# Mutating a nanobody against a DUF2249 domain-containing protein

Target, a DUF2249 domain-containing protein from a Dehalococcoidia bacterium: MTDAREVDLRGIDLSQLVAHAQLVIDAATAGEHLLVLADHQVVLTYLVPTAATNGLRCRFGPPDGGVWRVELSPRQKPASAEPDAGKE

Starting nanobody, numbered sequentially along the chain: QVQLVESGGGLVQAGGSLTLSCVASGRTFGVLTMGWFRQAPGKEREFVAAISWFVGIANYADSVKGRFTISRDDAKNTVYLQMNSLKPEETAVYYCAATNYVSDDLGEDDFDYWGQGTQVTVSS

In silico complex, binder last:
């Protein structure tokens, strides 16, 4: 599902990238599903490997209109083996 | 819609080497991880190796570490599995698989696209 909380990292001061990424990773590790918006590729090249190393799942595609959209989600155990017919 | 086509399977003597290839075609922009699973007769399909696009993180099953190497050519949407020092128990159908996730902890249920499989037979 796409119940992700949007986190807008477009236009950030890249000297603060690590701090922004850590807040995002902490939230996703705590169980939140996030949609991160970025307008610099360097945000992805830092965020994606760092999130993956922290056990998160990342999904993204090519930028659209200069904007990268990165889905971050926690590793989920299927305690909710819900039969959702609207997907995958 | 992504199609995966494996090649390179065949018969090889124990201790020998073989390289498998898998080409992805179709709408491949969302394929972030490609990898290999294998299924021996009468057994469950098991993870062998996977590698991510962009960052190139490779993961291997413990049973193949040091003998198998996964690599990819992103320009060709192709993943390769170099298998060295092959053992008879590695006889199986090898399946290429792909998913739109990047993670260091992916299991069979995380892969959305599957090839038809290629037979690898290791004779003693």
């Amino acid at each position: 599902m796409t119940d992700a909380r949007e986190v807008d990292l477009r236009g950030i001061d890249l000297s603060q990238l690590v701090a922004h990424a850590q807040l995002v990773i902490d939230a996703a590790t705590a169980g939140e599903h996030l949609l991160v918006l970025a307008d610099h590729q360097v945000v992805l090249t830092y965020l994606v490997p760092t999130a993956a190393t922290n056990g998160l799942r990342c999904r993204f595609g090519p930028p659209d209109g200069g904007v990268w959209r990165v889905e971050l989600s926690p590793r989920q155990k299927p305690a909710s083996a819900e039969p959702d017919a609207g997907k995958e | 819609q992504v199609q995966l086509v494996e090649s390179g399977g065949g018969l090889v003597q124990a201790g020998g080497s073989l390289t498998l290839s898998c080409v992805a075609s179709g709408r491949t922009f969302g394929v972030l991880t490609m990898g290999w699973f294998r299924q021996a007769p009468g057994k469950e399909r098991e993870f062998v190796a996977a590698i991510s696009w962009f960052v190139g993180i490779a993961n291997y099953a413990d049973s193949v570490k040091g003998r198998f190497t996964i690599s990819r050519d992103d320009a060709k949407n192709t993943v390769y599995l170099q298998m060295n020092s092959l053992k008879p128990e590695e006889t199986a159908v090898y399946y290429c698989a792909a998913t739109n996730y990047v993670s260091d902890d992916l299991g069979e249920d995380d892969f959305d696209y599957w090839g038809q499989g290629t037979q690898v037979t290791v004779s003693s």

All structures and all gains or losses in binding described here are computed predictions, untested by experiment.

## 1. Variant Y101I/D105P

Problem: The starting nanobody is the working design. What happens when its CDR3 loop receives Y101I/D105P?

Solution: The variant underperforms in silico. Binder Tyr101 originally lies against target Arg57 and Arg59, while binder Asp105 forms a salt bridge with target Arg75. The variant has no reliable pose, but proline removes a charge and restricts the backbone, either of which could hurt.

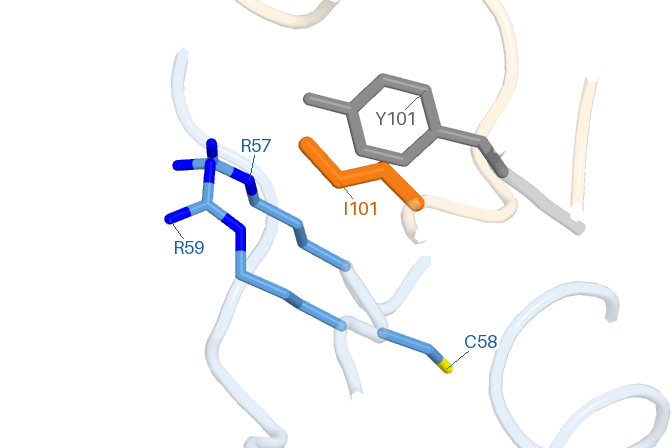
Y101I is shown with the old side chain gray, the new one orange, and target Arg57, Cys58 and Arg59 blue. Throughout, dashed lines are the polar contacts of just the one model drawn; the text counts only contacts that most of the models share.

## 2. Variant L32H/F54K/Y101R

Problem: How does L32H/F54K/Y101R, with one mutation in each CDR, fare?

Solution: It underperforms by a wide margin in silico and cannot be placed with confidence. In the working design, binder Leu32 rests on target Phe60, and binder Phe54 on target Gln41 and Thr45. Polar replacements may spoil this packing, and binder Arg101 may repel the target arginines that tyrosine touches.

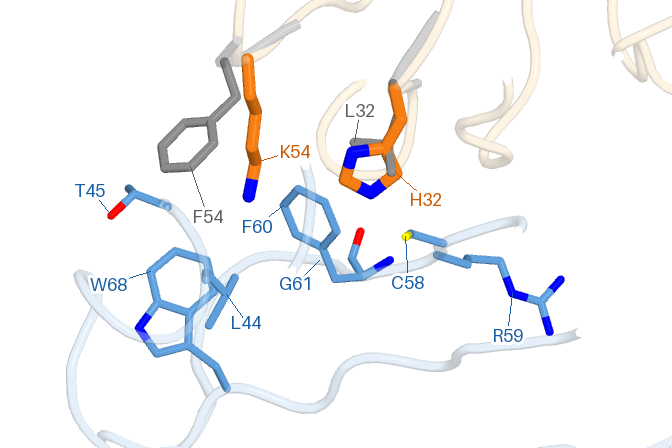
F54K and L32H are overlaid on the earlier pose, near target Leu44, Thr45 and Phe60.

## 3. Variant N100D/D110T

Problem: What comes of relocating a negative charge within CDR3 through N100D/D110T?

Solution: In silico, the pair underperforms. Binder Asn100 contacts target Arg59, and binder Asp110 pairs with target Arg57. An aspartate near Arg59 looks complementary, but may not repay the loss of that existing salt bridge. The new contacts are uncertain.

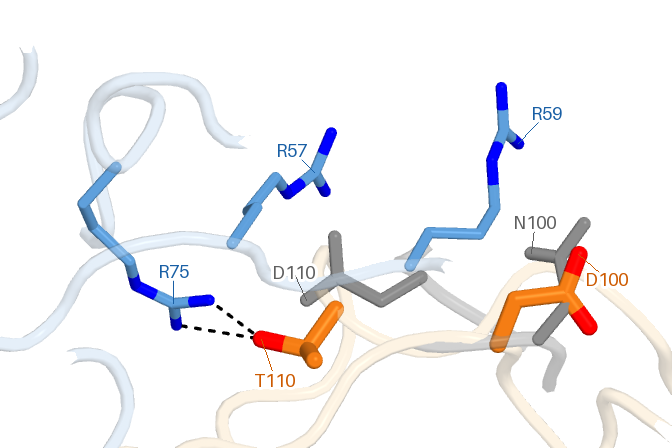
N100D and D110T appear with target Arg57, Arg59 and Arg75.

## 4. Variant F54Y/S103A/D105Q/D110N

Problem: What is the combined effect of F54Y/S103A/D105Q/D110N in CDR2 and CDR3?

Solution: The combination underperforms in silico, with no dependable pose. Alanine lacks the hydroxyl through which binder Ser103 hydrogen-bonds to the backbone of target Leu56. The neutral amides cannot keep the salt bridges to target Arg75 and Arg57, and tyrosine adds polarity to a packing residue. Any of these could contribute.

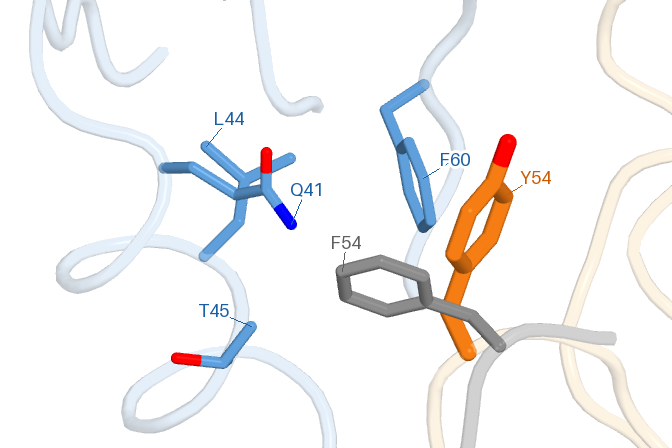
F54Y is superimposed on the earlier pose beside target Gln41, Leu44, Thr45 and Phe60.

## 5. Variant V55I/S103R/D110I

Problem: How does the working design respond to V55I/S103R/D110I?

Solution: This variant underperforms heavily in silico. Binder Val55, in CDR2, normally touches target Pro49, while binder Ser103 and Asp110 both meet target Arg57. No clear pose emerges, but adding a positive charge beside Arg57 while removing its acidic partner is a plausible cause.

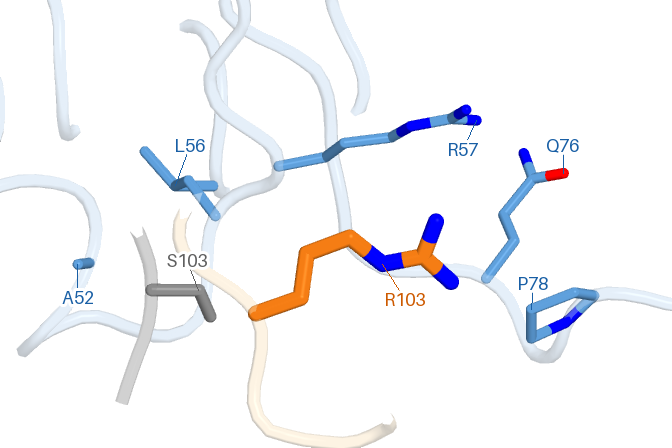
S103R is drawn with target Ala52, Leu56, Arg57, Gln76 and Pro78.

## 6. Variant F54S/N100S/Y101V

Problem: What follows when F54S/N100S/Y101V shrinks three binder side chains?

Solution: The variant roughly matches the working design in silico and is not adopted. Binder Ser54 has no lasting contact, Ser100 and Val101 only graze the target around Cys58 and Arg59, and binder Ser103 loses its hydrogen bond. These thinner contacts do not explain the unchanged result, though they suggest the original three side chains are replaceable.

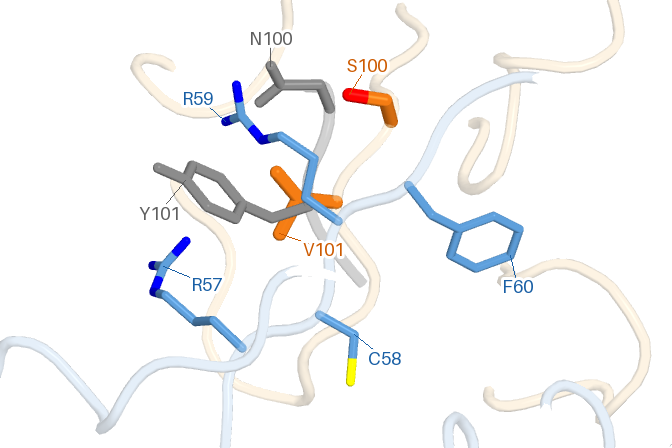
Y101V and N100S are shown alongside target Arg57, Cys58, Arg59 and Phe60.

## 7. Variant N100T/D105T/D110N

Problem: Where does N100T/D105T/D110N, all in CDR3, stand against the working design?

Solution: It underperforms severely in silico, and its placement is unresolved. The replacements remain polar, but the binder loses the charges that pair with target Arg75 and Arg57. Polarity alone may be insufficient there, although the mutation beside target Arg59 could also matter.

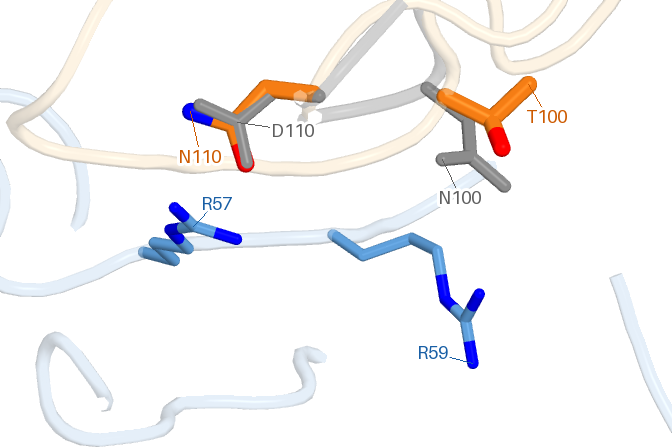
N100T and D110N are laid onto the earlier pose with target Arg57 and Arg59.

## 8. Variant Y101V/S103I

Problem: How do two branched hydrophobic residues, Y101V/S103I, perform in CDR3?

Solution: Together they underperform in silico, leaving no trustworthy pose. Binder Val101 also occurs in the neutral variant 6, so suspicion leans toward Ile103. It lacks serine's hydroxyl and might crowd target Leu56 and Arg57, but its effect is not isolated.

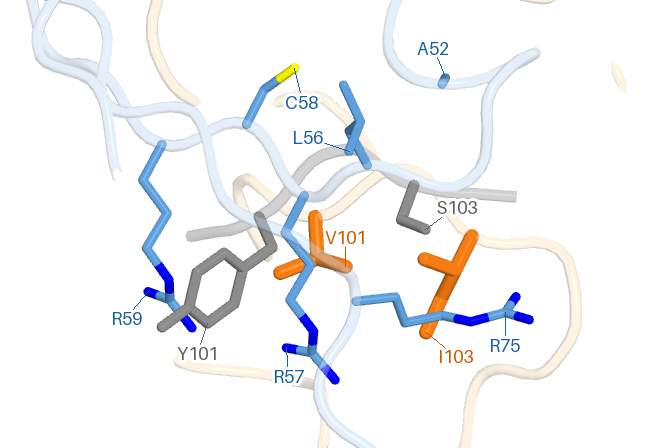
Y101V and S103I appear among target Leu56, Arg57, Cys58 and Arg59.

## 9. Variant Y101E/V102Y

Problem: What does Y101E/V102Y do at two adjacent CDR3 positions?

Solution: The result underperforms in silico. Binder Val102 sits against target Val48 and makes a backbone-to-backbone hydrogen bond with target Cys58. Tyrosine may be too large to preserve that close approach, whatever attraction binder Glu101 offers the nearby target arginines. Without a credible pose, this remains an inference.

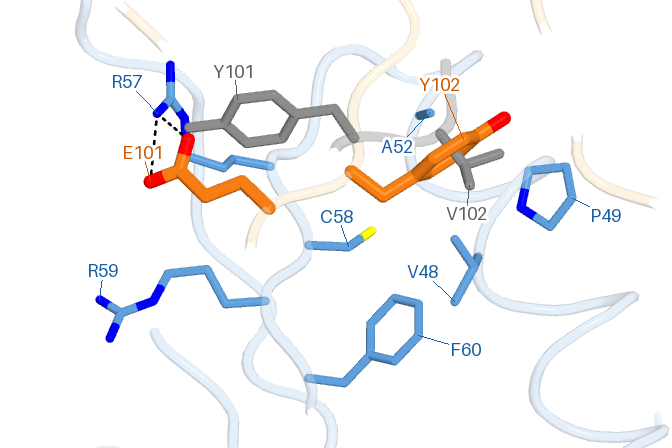
V102Y and Y101E are displayed with target Val48, Pro49, Arg57, Cys58 and Arg59.

## 10. Variant N100Y/D105E

Problem: What is the effect of enlarging two CDR3 residues with N100Y/D105E?

Solution: The variant underperforms in silico, and its geometry is uncertain. Glutamate retains the charge of binder Asp105, but its extra length may suit target Arg75 less well. Alternatively, tyrosine may fit poorly where binder Asn100 meets target Arg59.

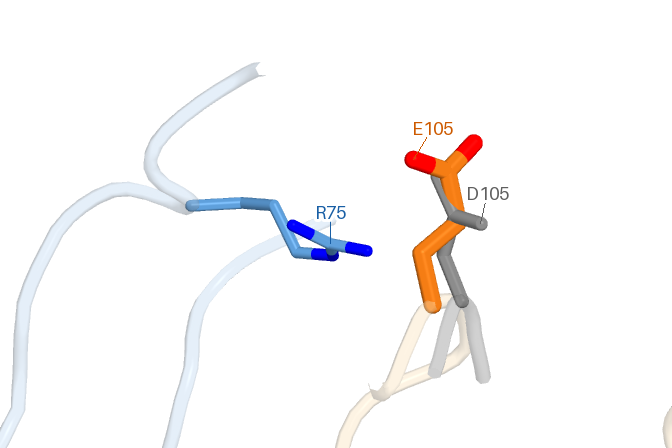
D105E is shown with target Arg75.

## 11. Variant Y101I/D104L/D109N

Problem: How does Y101I/D104L/D109N in CDR3 compare with the working design?

Solution: It outperforms in silico and becomes the working design. Binder Asp104 only brushes target Ala52, Thr53 and Gly55, whereas Leu104 settles against Ala52, a nonpolar helix residue that plausibly suits leucine. Binder Ile101 keeps contact with target Arg59, and binder position 109 has no stable contact before or after.

Elsewhere, binder Asn100 gains a hydrogen bond to target Arg59, while binder Ser103 loses its hydrogen bond and Asp105 its packing against target Arg75. Y101I also occurs in variant 1, so the accompanying mutations evidently matter.

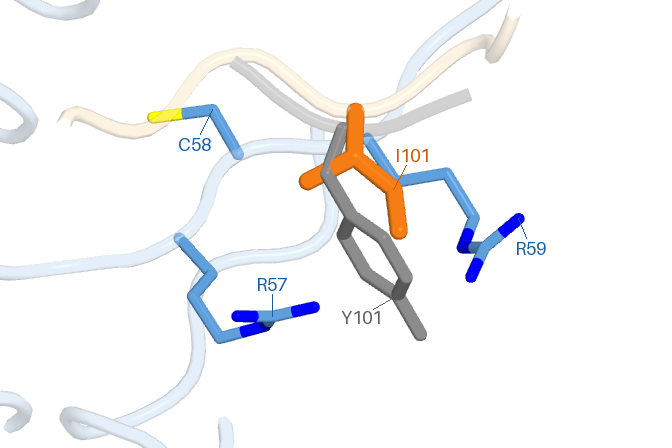
Y101I is drawn beside target Arg57, Cys58 and Arg59.

## 12. Variant F29I/F54W/I101E

Problem: What happens when this working design takes F29I/F54W/I101E across its three CDRs?

Solution: In silico it underperforms by far, with no convincing pose. Beforehand, binder Phe29 contacts target Pro62, binder Phe54 meets target Leu44, Thr45 and Phe60, and binder Ile101 leans on target Arg59. Reshaping all three contacts may disrupt packing. As in variant 9, an acid near an arginine is no guarantee of improvement.

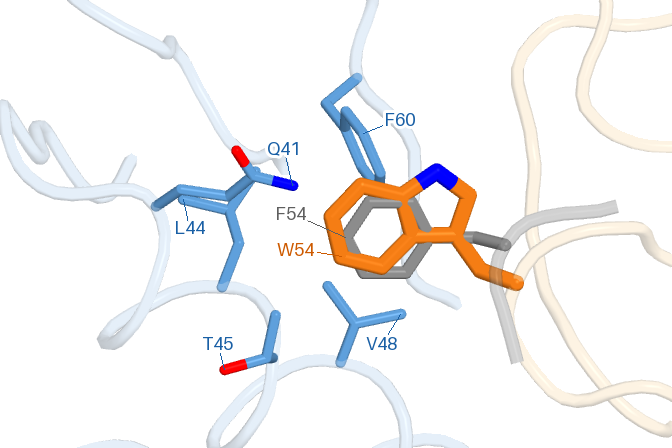
F54W appears with target Gln41, Leu44, Thr45, Val48 and Phe60.

## 13. Variant F29I/L32F/D110N

Problem: How does F29I/L32F/D110N, spanning CDR1 and CDR3, turn out?

Solution: The variant greatly underperforms in silico and cannot be reliably positioned. Moving the aromatic ring within CDR1 may disturb the fit against target Pro62 and Phe60. The binder also gives up the charge that pairs Asp110 with target Arg57.

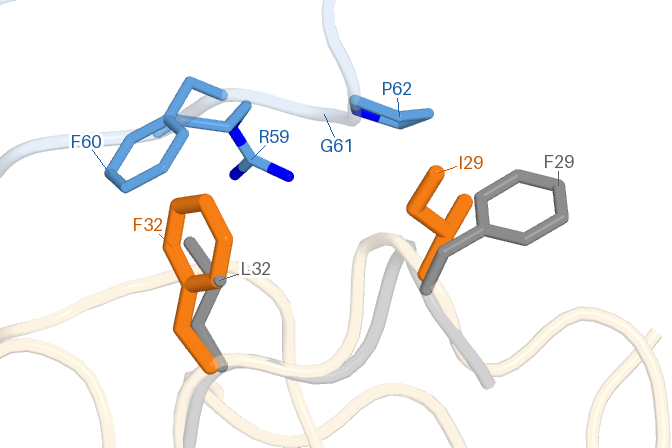
L32F and F29I are overlaid on the earlier pose near target Arg59, Phe60, Gly61 and Pro62.

## 14. Variant N100W/L106E

Problem: What results from N100W/L106E in CDR3?

Solution: This pair outperforms in silico, and both mutations are carried forward. Where binder Asn100 engages target Arg59, Trp100 spreads over target Phe60, Gly61, Pro62, Pro63 and Trp68 and forms a backbone-to-backbone hydrogen bond with Phe60. Its broad ring plausibly suits this aromatic, proline-rich patch. Binder Leu106 only skims target Arg57, whereas Glu106 rests on target Pro78.

The pose also shifts. Binder Val31 takes over from Leu32 on target Phe60, binder Phe29 leaves target Pro62, and binder Phe54 moves from target Thr45 to Pro49. Binder Ser103 regains its bond to target Leu56. The gain cannot be assigned to either mutation alone.

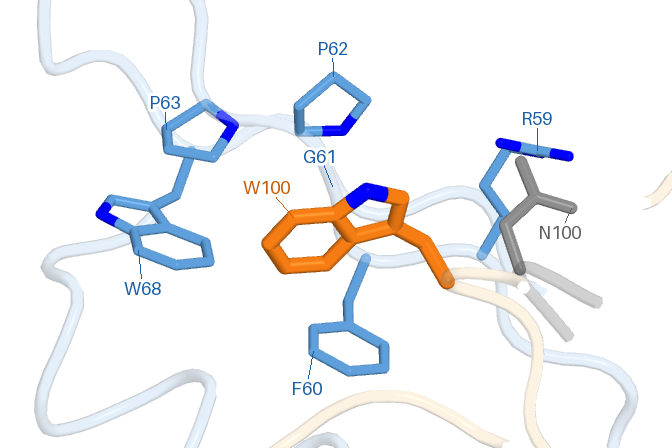
N100W is shown with target Arg59, Phe60, Gly61, Pro62, Pro63 and Trp68.

## 15. Variant F54Y/L104I/D110Q/D112E

Problem: What do the chemically modest mutations F54Y/L104I/D110Q/D112E do in CDR2 and CDR3?

Solution: They underperform sharply in silico. In the working design, binder Phe54 lies on target Pro49 and Ala52, and the backbone of binder Leu104 hydrogen-bonds to target Arg75. Binder Asp112 forms a salt bridge with target Arg59, which binder Asp110 now scarcely reaches. An added hydroxyl on a nonpolar patch or a lengthened acid might fit poorly, but no firm pose is available to settle the cause.

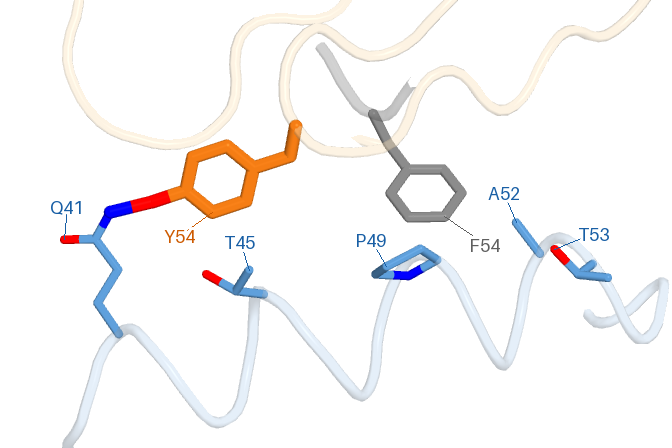
F54Y is displayed near target Gln41, Thr45, Pro49, Ala52 and Thr53.

## 16. Variant F54I/L104E/E106L/G107R

Problem: How does F54I/L104E/E106L/G107R, in the same two loops, fare?

Solution: It outperforms in silico and replaces the working design. Binder Ile54 contacts target Val48 and Pro49 in place of Pro49 and Ala52, and binder Glu104 forms a salt bridge with target Arg75. Both are chemically sensible matches, though neither is tested alone. The restored binder Leu106 has no persistent contact, and binder Arg107 just reaches target Gln76, where glycine makes no steady contact.

Binder Ser103 trades its hydrogen bond for packing against target Arg57, and binder Glu108 loses a salt bridge to that arginine.

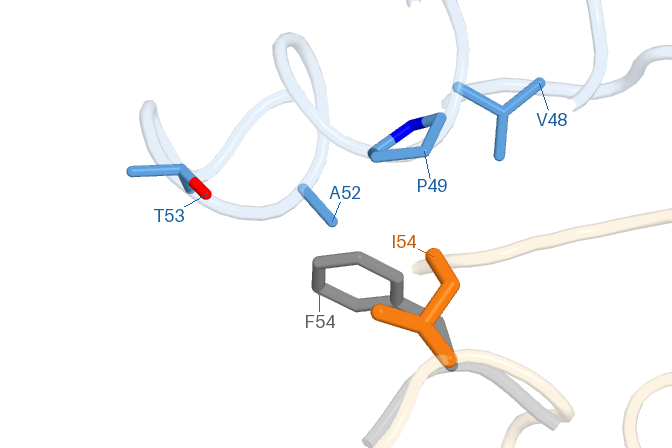
F54I appears with target Val48, Pro49, Ala52 and Thr53.

## What the target wants from a binder

The best design overall is variant 16: QVQLVESGGGLVQAGGSLTLSCVASGRTFGVLTMGWFRQAPGKEREFVAAISWIVGIANYADSVKGRFTISRDDAKNTVYLQMNSLKPEETAVYYCAATWIVSEDLRENDFDYWGQGTQVTVSS

It carries F54I/N100W/Y101I/D104E/G107R/D109N and far outperforms the starting nanobody in silico, with moderate confidence in its predicted interface.

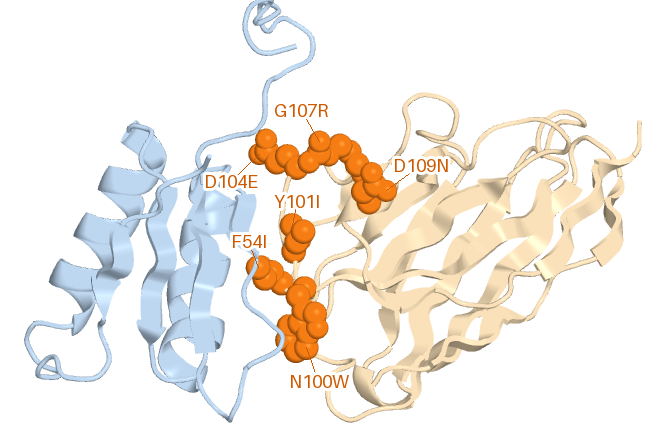
The whole final complex shows the target in pale blue, the binder in pale orange, and side chains that differ from the start as orange spheres.

The predictions favor a CDR3 that pairs its backbone with the target's, binder Trp100 with target Phe60 and binder Val102 with target Cys58. The favored binder side chains are a broad tryptophan at 100 for the target's proline-rich patch, a hydrophobic residue at 101 along target Arg57 and Arg59, and a compact valine at 102 against target Val48. Binder Val31, Trp53 and Ile54 together cover the nonpolar surface of target Leu44, Val48, Pro49 and Phe60.

Around this core, the predictions favor well-placed acids: binder Glu104, Asp110 and Asp112 pair with target Arg75, Arg57 and Arg59, respectively.

They disfavor every tested combination that replaces binder Val102, Ser103, Asp105 or Asp110, puts a charge at 101, or puts lysine, tyrosine or tryptophan at 54. Because these mutations always come with others, each is a reason for caution and not an isolated effect.